# Reading an antibody interface with a DUF971 protein

The starting design is an antibody Fv that sits against the strands and neighbouring loops of its target, a DUF971 domain-containing protein from Brevibacterium.

Target sequence: MELIQNSSELCTLRNGSTAAYHVTIAGDVRNDINVPELIPGQHVQFELAPPFQRKTGGLHVTTGGLHVTWENHLGEKQVLDFTLQ

Starting design: VH: QVQLQQSGPRLVRPSQTLSLTCAISGDSVSSILVTWSWIRQSPSRGLEWLGRTYKLYRIYNDYAVSVKSRITVNPDTSRNQFTLQLNSVTPEDTALYYCARGKRKSPGLFTSAFDYWGQGTLVTVSS VL: QSALTQPASVSGSPGQSITISCTGTSSDIGDSDLVNWYQQHPDKAPKVLLYEVSKRPSGVSSRFSGSKSGNTASLTISGLQAEDQADYHCSSETREPYIVFGGGTKLTVL

Folding the sequences together gives this model.
Amino acid sequence: MELIQNSSELCTLRNGSTAAYHVTIAGDVRNDINVPELIPGQHVQFELAPPFQRKTGGLHVTTGGLHVTWENHLGEKQVLDFTLQ
Amino acid sequence: QVQLQQSGPRLVRPSQTLSLTCAISGDSVSSILVTWSWIRQSPSRGLEWLGRTYKLYRIYNDYAVSVKSRITVNPDTSRNQFTLQLNSVTPEDTALYYCARGKRKSPGLFTSAFDYWGQGTLVTVSS
Amino acid sequence: QSALTQPASVSGSPGQSITISCTGTSSDIGDSDLVNWYQQHPDKAPKVLLYEVSKRPSGVSSRFSGSKSGNTASLTISGLQAEDQADYHCSSETREPYIVFGGGTKLTVL
Repeated sequence: MELIQNSSELCTLRNGSTAAYHVTIAGDVRNDINVPELIPGQHVQFELAPPFQRKTGGLHVTTGGLHVTWENHLGEKQVLDFTLQ
Repeated sequence: QVQLQQSGPRLVRPSQTLSLTCAISGDSVSSILVTWSWIRQSPSRGLEWLGRTYKLYRIYNDYAVSVKSRITVNPDTSRNQFTLQLNSVTPEDTALYYCARGKRKSPGLFTSAFDYWGQGTLVTVSS
Repeated sequence: QSALTQPASVSGSPGQSITISCTGTSSDIGDSDLVNWYQQHPDKAPKVLLYEVSKRPSGVSSRFSGSKSGNTASLTISGLQAEDQADYHCSSETREPYIVFGGGTKLTVL
């Protein structure tokens, strides 16, 4: 999985390996992203949370981050965290 | 049934702006399940993808590097259409121009397959 | 010019099978299943034949099949028919998420 931050508002996640299933993207996103399948070479674009929608009360609020989970072609759960700039 | 109907001038002089319109029936230019592209074809370069417009939360565009400095693709929700503007044209911009729809399986998930195409508009750039 | 390389022309006789190749980089073809094929008859817009390497849209004959090995994708037409005489184009989506096409292949049915 490869992350490209297109702007302060937009990100792209590209799958450069085997097929990924039940892909979830959470964290500093406008809305949680759920993609049933991301085939090799395929990408999904999604919007980041605006600056005003910071999560407070003990949550991650100053470091932009994404939490990506999926199942590989063997059904094994995978997790990857990204830092936003 | 989705149909794409193209319109616009067929002769444009060098240094002017090429403007084309693609009217959509059977779908919405604002659909989050599709993208709307312009593609051109010439004997020397074959098929060439120029750019697209699509919606997530707001409107976004992607443009081919070769034309990025000169191209604008805009949706028009009120008329259910999208336009191509290509500035500062030269004879090398002479081509058959197509609009095309790219279907998506979910918002933000791209496929590069174009399932519906306009009829084509041959644009000649000449003095 | 084209990021993807196709033969300029191929030919075959009715009933034969022919294969059209589409070669690119590892990022455009080798590591990607976003390879599509289009058929284009004279004076007509392209029509999608295959997407995601080998998938056929509804209404496309099973005589059209697709595969990929290494950096080369292939379109195979079995049971060649006169109406298969057309231009054939491959495409892929790049990492900079834009689309590239092959130079096109003219198929002649003899």

Structures and binding changes alike come from computer prediction, not from the lab. Antibody residues are marked VH or VL and numbered sequentially along each chain, rather than by an antibody scheme.

CDR-H2 gathers around target Q45 and E47, while CDR-H3 pairs its backbone with that of Q45. CDR-L1 covers the target's I39 to Q42 stretch, and CDR-L3 reaches its E2, R14 and H43. Each variant is built on the best design so far, the incumbent, and compared with it.

## The heavy-chain loops and their light-chain partners

What does VH R58N + VH G108V do? Computed binding goes up, and this variant becomes the incumbent. VH 58 trades a salt bridge with target E9 for backbone and side-chain hydrogen bonds to target E47. The valine keeps glycine's backbone bond with target Q45 and adds packing against V44; its branched side chain generally suits a strand-like backbone. VH R52 also gains a hydrogen bond to target Q45. Either mutation could be responsible.

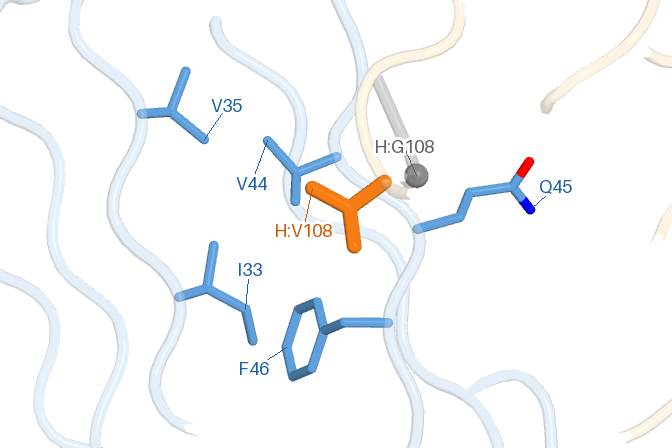
VH G108V beside target I33, V35, V44, Q45 and F46, with the old side chain gray, the new one orange and target residues blue. Dashes in these pictures mark polar contacts in a single prediction; the description keeps to bonds found in a majority of the models.

How does VH Y54N + VL L34N fare? It scores far below the incumbent, with no reliable placement on the target. The tyrosine hydrogen-bonds to target Q45, and the leucine rests on target I39, G41 and Q42. Small, polar asparagines may supply neither the reach nor the nonpolar surface.

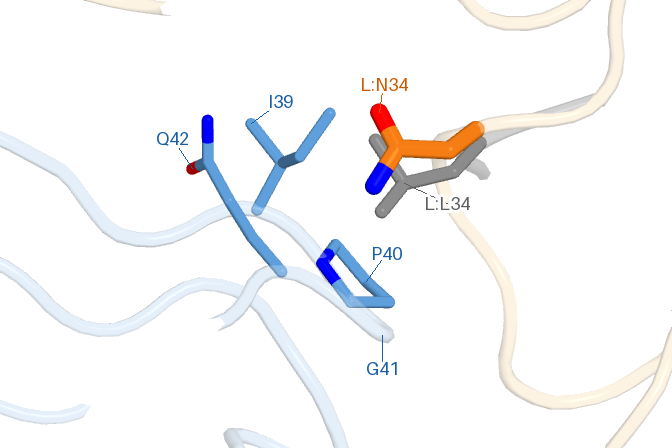
VL L34N, laid onto the earlier design's pose, with target I39, P40, G41 and Q42.

What about VH F110P + VL R95K? Computed binding goes down. Proline still lies against target Q45, though VH R52 loses its bond there. Lysine stays against target R14 but gives up arginine's packing and salt bridge with target E2. A positive charge alone may not hold that contact, although the proline could also contribute to the drop.

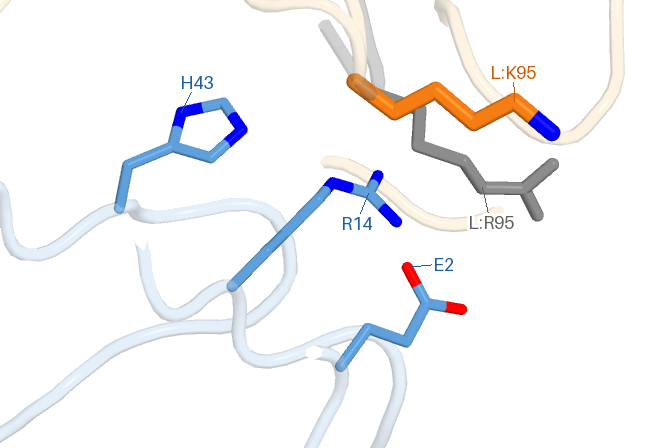
VL R95K with target E2, R14 and H43.

Where does VH Y54N + VL D31W land? Far below the incumbent, and without a dependable bound structure. The variant shortens the side chain that reaches target Q45 and puts a bulky ring where the VL D31 backbone bonds to target G41. VH Y54N has now appeared in two steep falls, which casts suspicion on it without isolating it.

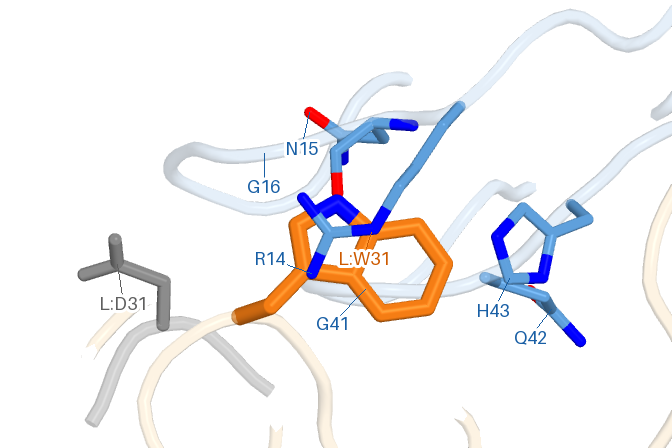
VL D31W, overlaid on the earlier design's pose, with target R14, N15, G16, G41, Q42 and H43.

What happens with VH Y57E + VL E93Q? Computed binding falls sharply, and the variant's position is uncertain. In the incumbent, VH Y57 leans on target R30 and makes a backbone hydrogen bond to E47, while VL E93 meets target H43. A glutamate near target E47 might be repelled, but neutralizing VL 93 could matter too.

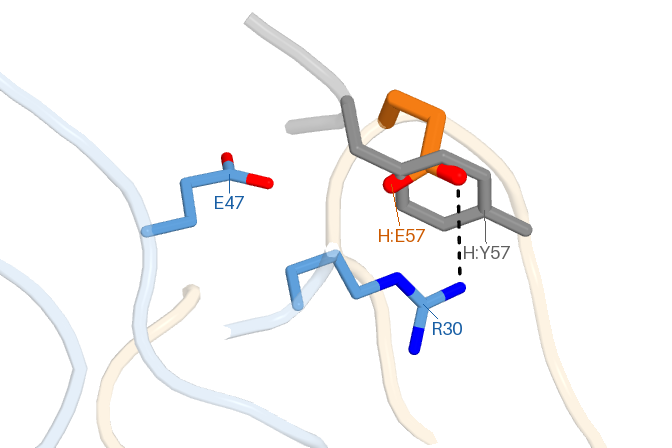
VH Y57E with target R30 and E47.

And VH N58S + VH Y60T? This pair scores far below the incumbent and yields no trustworthy pose. Both original residues hydrogen-bond to target E47, and the tyrosine also packs against target L10 and E47. Threonine keeps a hydroxyl, but is probably too short to place it where tyrosine does.

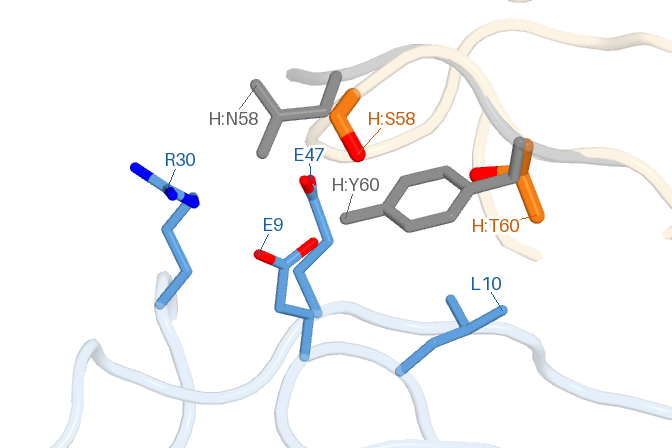
VH Y60T + VH N58S, laid onto the earlier design's pose, with target E9, L10, R30 and E47.

## Around target I39, P40 and Q45

Does VL E52W change anything? Computed binding stays about level, so the incumbent remains. Tryptophan sits against target I39 just as glutamate does. The larger ring finds no additional partner, suggesting that this position accepts quite different side chains.

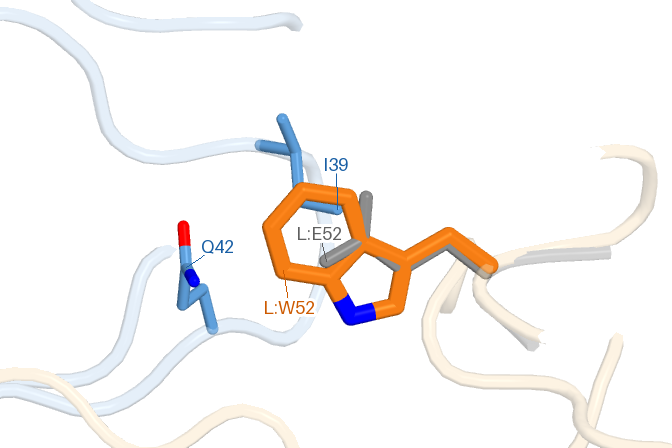
VL E52W with target I39 and Q42.

How about VH R52V + VL S32F? The variant scores below the incumbent. Phenylalanine turns a glancing approach to target R14, P40 and G41 into packing, and VL E93 gains a salt bridge with R14. However, valine loses arginine's hydrogen bond to target Q45, VH L109 leaves target V35, and VL D31 loses its backbone bond with target G41. The losses appear to outweigh the gains.

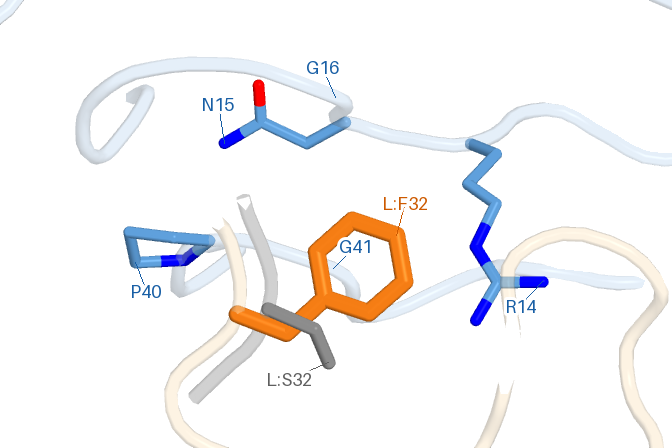
VL S32F with target R14, N15, G16, P40 and G41.

What does VH Y54F do on its own? Computed binding goes up, and the mutation is carried forward. Removing the hydroxyl ends the hydrogen bond to target Q45, leaving a ring that only grazes L10 and Q45. The VL D31 bond to target G41 goes as well, so the contacts do not explain the gain. Perhaps the ring is the useful part, and the hydroxyl costs more to pull out of water than its bond repays.

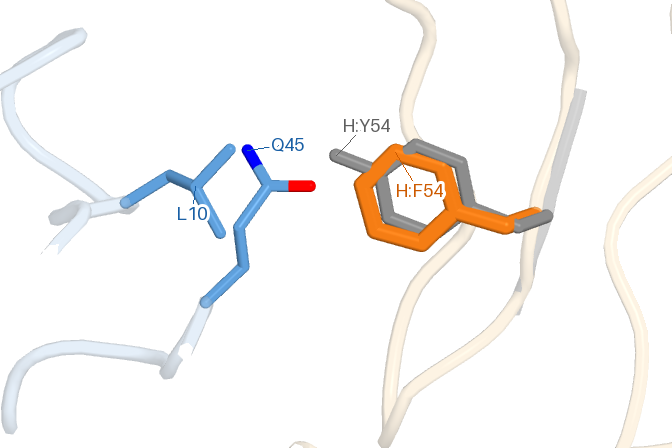
VH Y54F with target L10 and Q45.

What follows from VH F54I + VL S32R? A large drop in computed binding, with no convincing placement. Isoleucine replaces the flat ring near target L10 and Q45 with a branched shape. Arginine adds bulk and positive charge where serine just brushes target R14, P40 and G41. Poor fit or repulsion from R14 could each contribute.

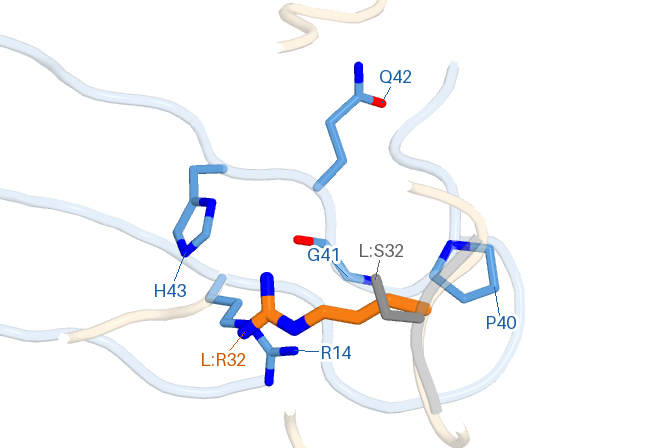
VL S32R, overlaid on the earlier design's pose, with target R14, P40, G41, Q42 and H43.

## CDR-L3 beside target E2 and R14

How does VL D33G + VL R95Y compare? It scores below the incumbent. Tyrosine still lies against target R14 and removes a like-charge pairing there, but the salt bridge to target E2 becomes a hydrogen bond and the backbone bond to H43 disappears. Glycine loses aspartate's packing and backbone bond with target P40, possibly by loosening the loop, and VL L34 comes away from target I39.

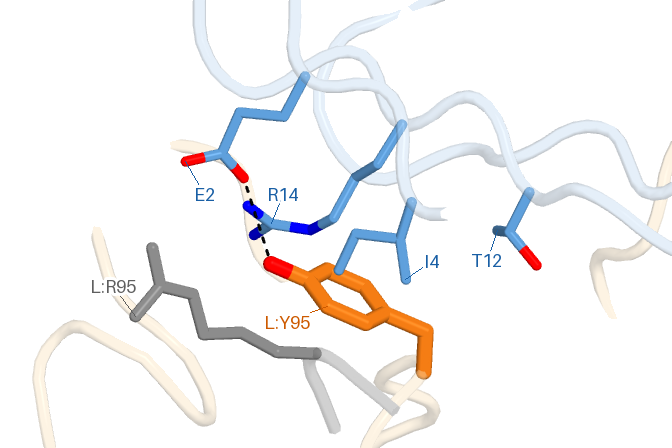
VL R95Y, with the old binder laid onto the new pose, beside target E2, I4, T12 and R14.

What about VH L56Y + VL R95Y? Computed binding goes down steeply, and no clear pose emerges. Besides removing the charge that pairs with target E2, this variant enlarges a leucine nestled against target F46 and E47. Crowding there is plausible but unconfirmed.

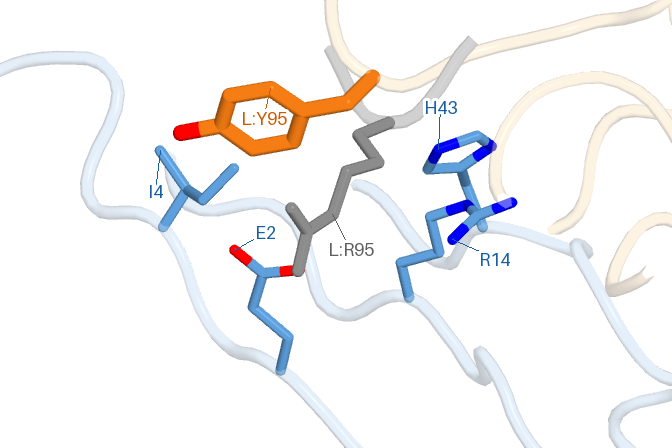
VL R95Y, laid onto the earlier design's pose, with target E2, I4, R14 and H43.

Where does VH F54H + VL R95W come out? It scores far below the incumbent. Histidine hydrogen-bonds to target Q45, and tryptophan spreads over target E2, I4, T12, L13 and R14, with a hydrogen bond to E2. Yet the E2 salt bridge is gone, VH R52 loses its bond to target Q45, and VL P97 leaves target H43. A broader footprint need not improve predicted binding.

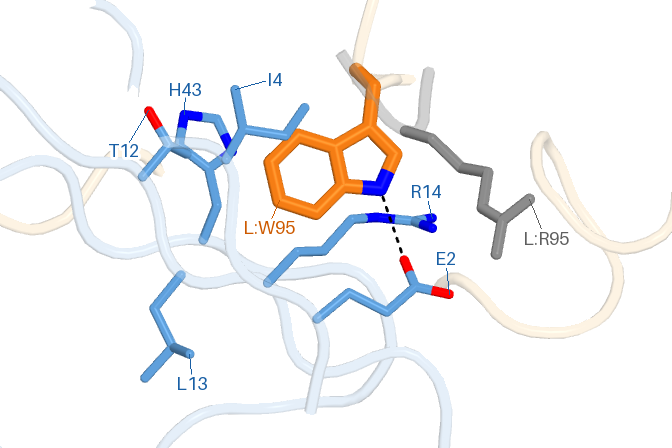
VL R95W with target E2, I4, T12, L13, R14 and H43.

What does VL S27N + VL R95Y bring? A large fall in computed binding. Asparagine keeps serine's backbone bond to target R14. The tyrosine rests on target I4 and R14, this time with no bond to E2, and VL L34 again loses target I39. Giving up E2 may be part of the cost, although every replacement of VL R95 comes with a second mutation.

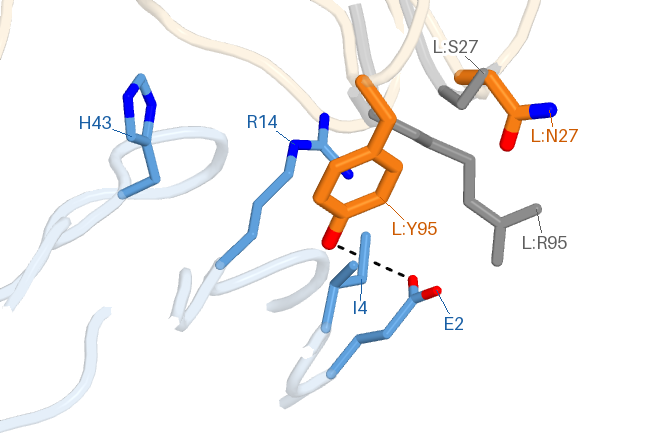
VL R95Y + VL S27N with target E2, I4, R14 and H43.

## Along the target strand from E47 to Q42

How does VH Y57S + VH G102A fare? It scores above the incumbent and takes its place. Serine keeps the backbone bond to target E47 and exchanges tyrosine's packing on target R30 for hydrogen bonds to R30 and E47. A small, neutral hydroxyl seems well suited to these oppositely charged neighbours. VH 102 makes no lasting target contact before or after, but alanine might help by stiffening CDR-H3.

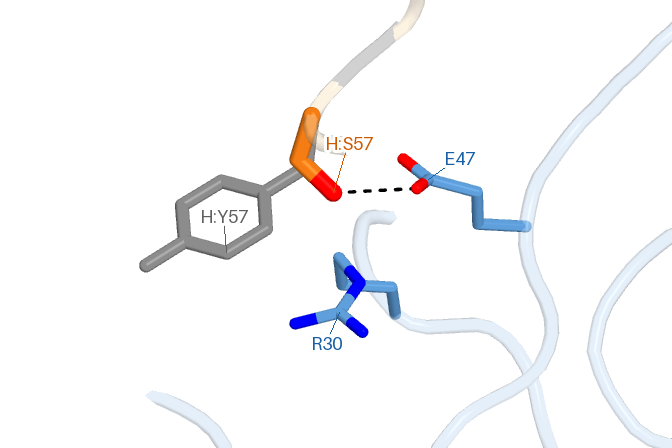
VH Y57S with target R30 and E47.

What about VH N58S alone? Computed binding is essentially unchanged, and the incumbent keeps its asparagine. In this design either residue holds target E47 through a backbone hydrogen bond, which may explain the tolerance. That points to VH Y60T as the likelier culprit in the earlier pair, though the background has since changed.

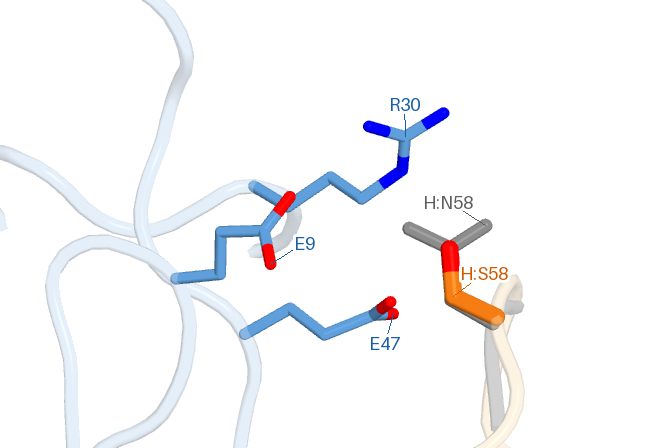
VH N58S with target E9, R30 and E47.

What happens with VH L109W + VL L34D? Computed binding goes far down. Tryptophan loses leucine's hold on target Q42, while aspartate keeps Q42 but loses target I39 and G41, a patch that seems ill suited to a charge. VH P107 picks up target P36, but VH V108 loses its packing on target V44 and its backbone bond with Q45, and VH F110 leaves Q45 too. The bulky ring may be pushing CDR-H3 off the strand.

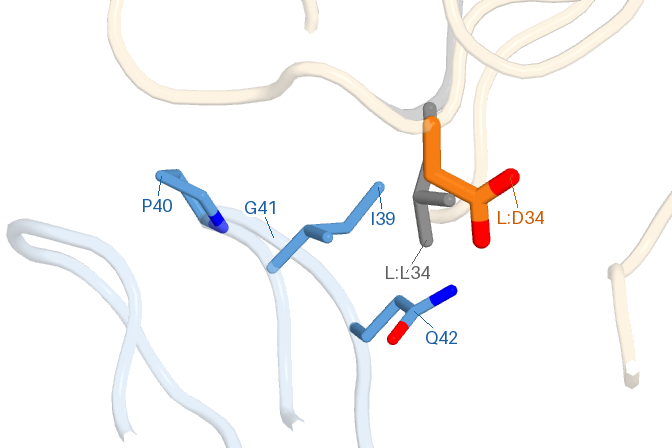
VL L34D with target I39, P40, G41 and Q42.

## What this target wants

The best design carries VH Y54F + VH Y57S + VH R58N + VH G102A + VH G108V, with VL unchanged. It scores far above the start, and its interface is predicted with moderate confidence.

Final design: VH: QVQLQQSGPRLVRPSQTLSLTCAISGDSVSSILVTWSWIRQSPSRGLEWLGRTFKLSNIYNDYAVSVKSRITVNPDTSRNQFTLQLNSVTPEDTALYYCARAKRKSPVLFTSAFDYWGQGTLVTVSS VL: QSALTQPASVSGSPGQSITISCTGTSSDIGDSDLVNWYQQHPDKAPKVLLYEVSKRPSGVSSRFSGSKSGNTASLTISGLQAEDQADYHCSSETREPYIVFGGGTKLTVL

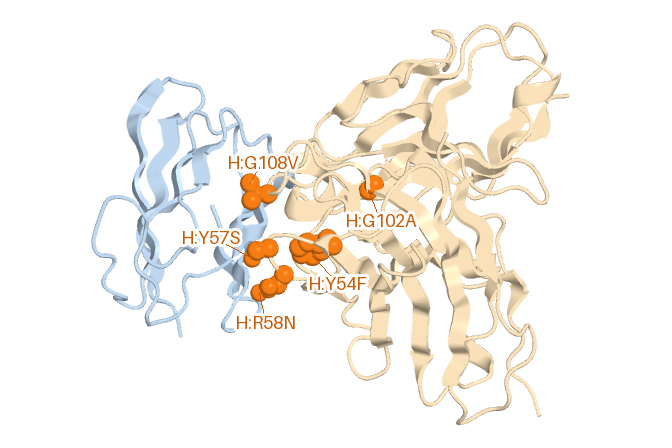
The whole final complex, with the target pale blue, the binder pale orange and side chains that differ from the start as orange spheres.

The predictions favor a binder that follows the target strand from Q42 to E47. In CDR-H3, VH V108 and VH F110 pair their backbones with target Q45 and H43, the valine covers target I33 and V44, and VH L109 rests on target Q42. In CDR-H2, the favored combination is arginine at VH 52 and phenylalanine at VH 54 for target Q45, with leucine at VH 56, a small hydroxyl at VH 57 and tyrosine at VH 60 around target E47. Of the gains, only VH Y54F is isolated.

On the light chain, the predictions favor keeping VL D33 against target P40, a nonpolar VL L34 against target I39, and VL R95 beside target E2, although the final model shows that last contact as packing rather than a salt bridge. VL 52 tolerates tryptophan, and VH 58 tolerates serine.

The changes to avoid are inferred from paired mutations: anything tried at VH 54 other than phenylalanine or tyrosine, extra bulk at VH 56 or VH 109, an acid at VH 57, a short side chain at VH 52 or VH 60, a polar one at VL 34, and the loss of VL R95.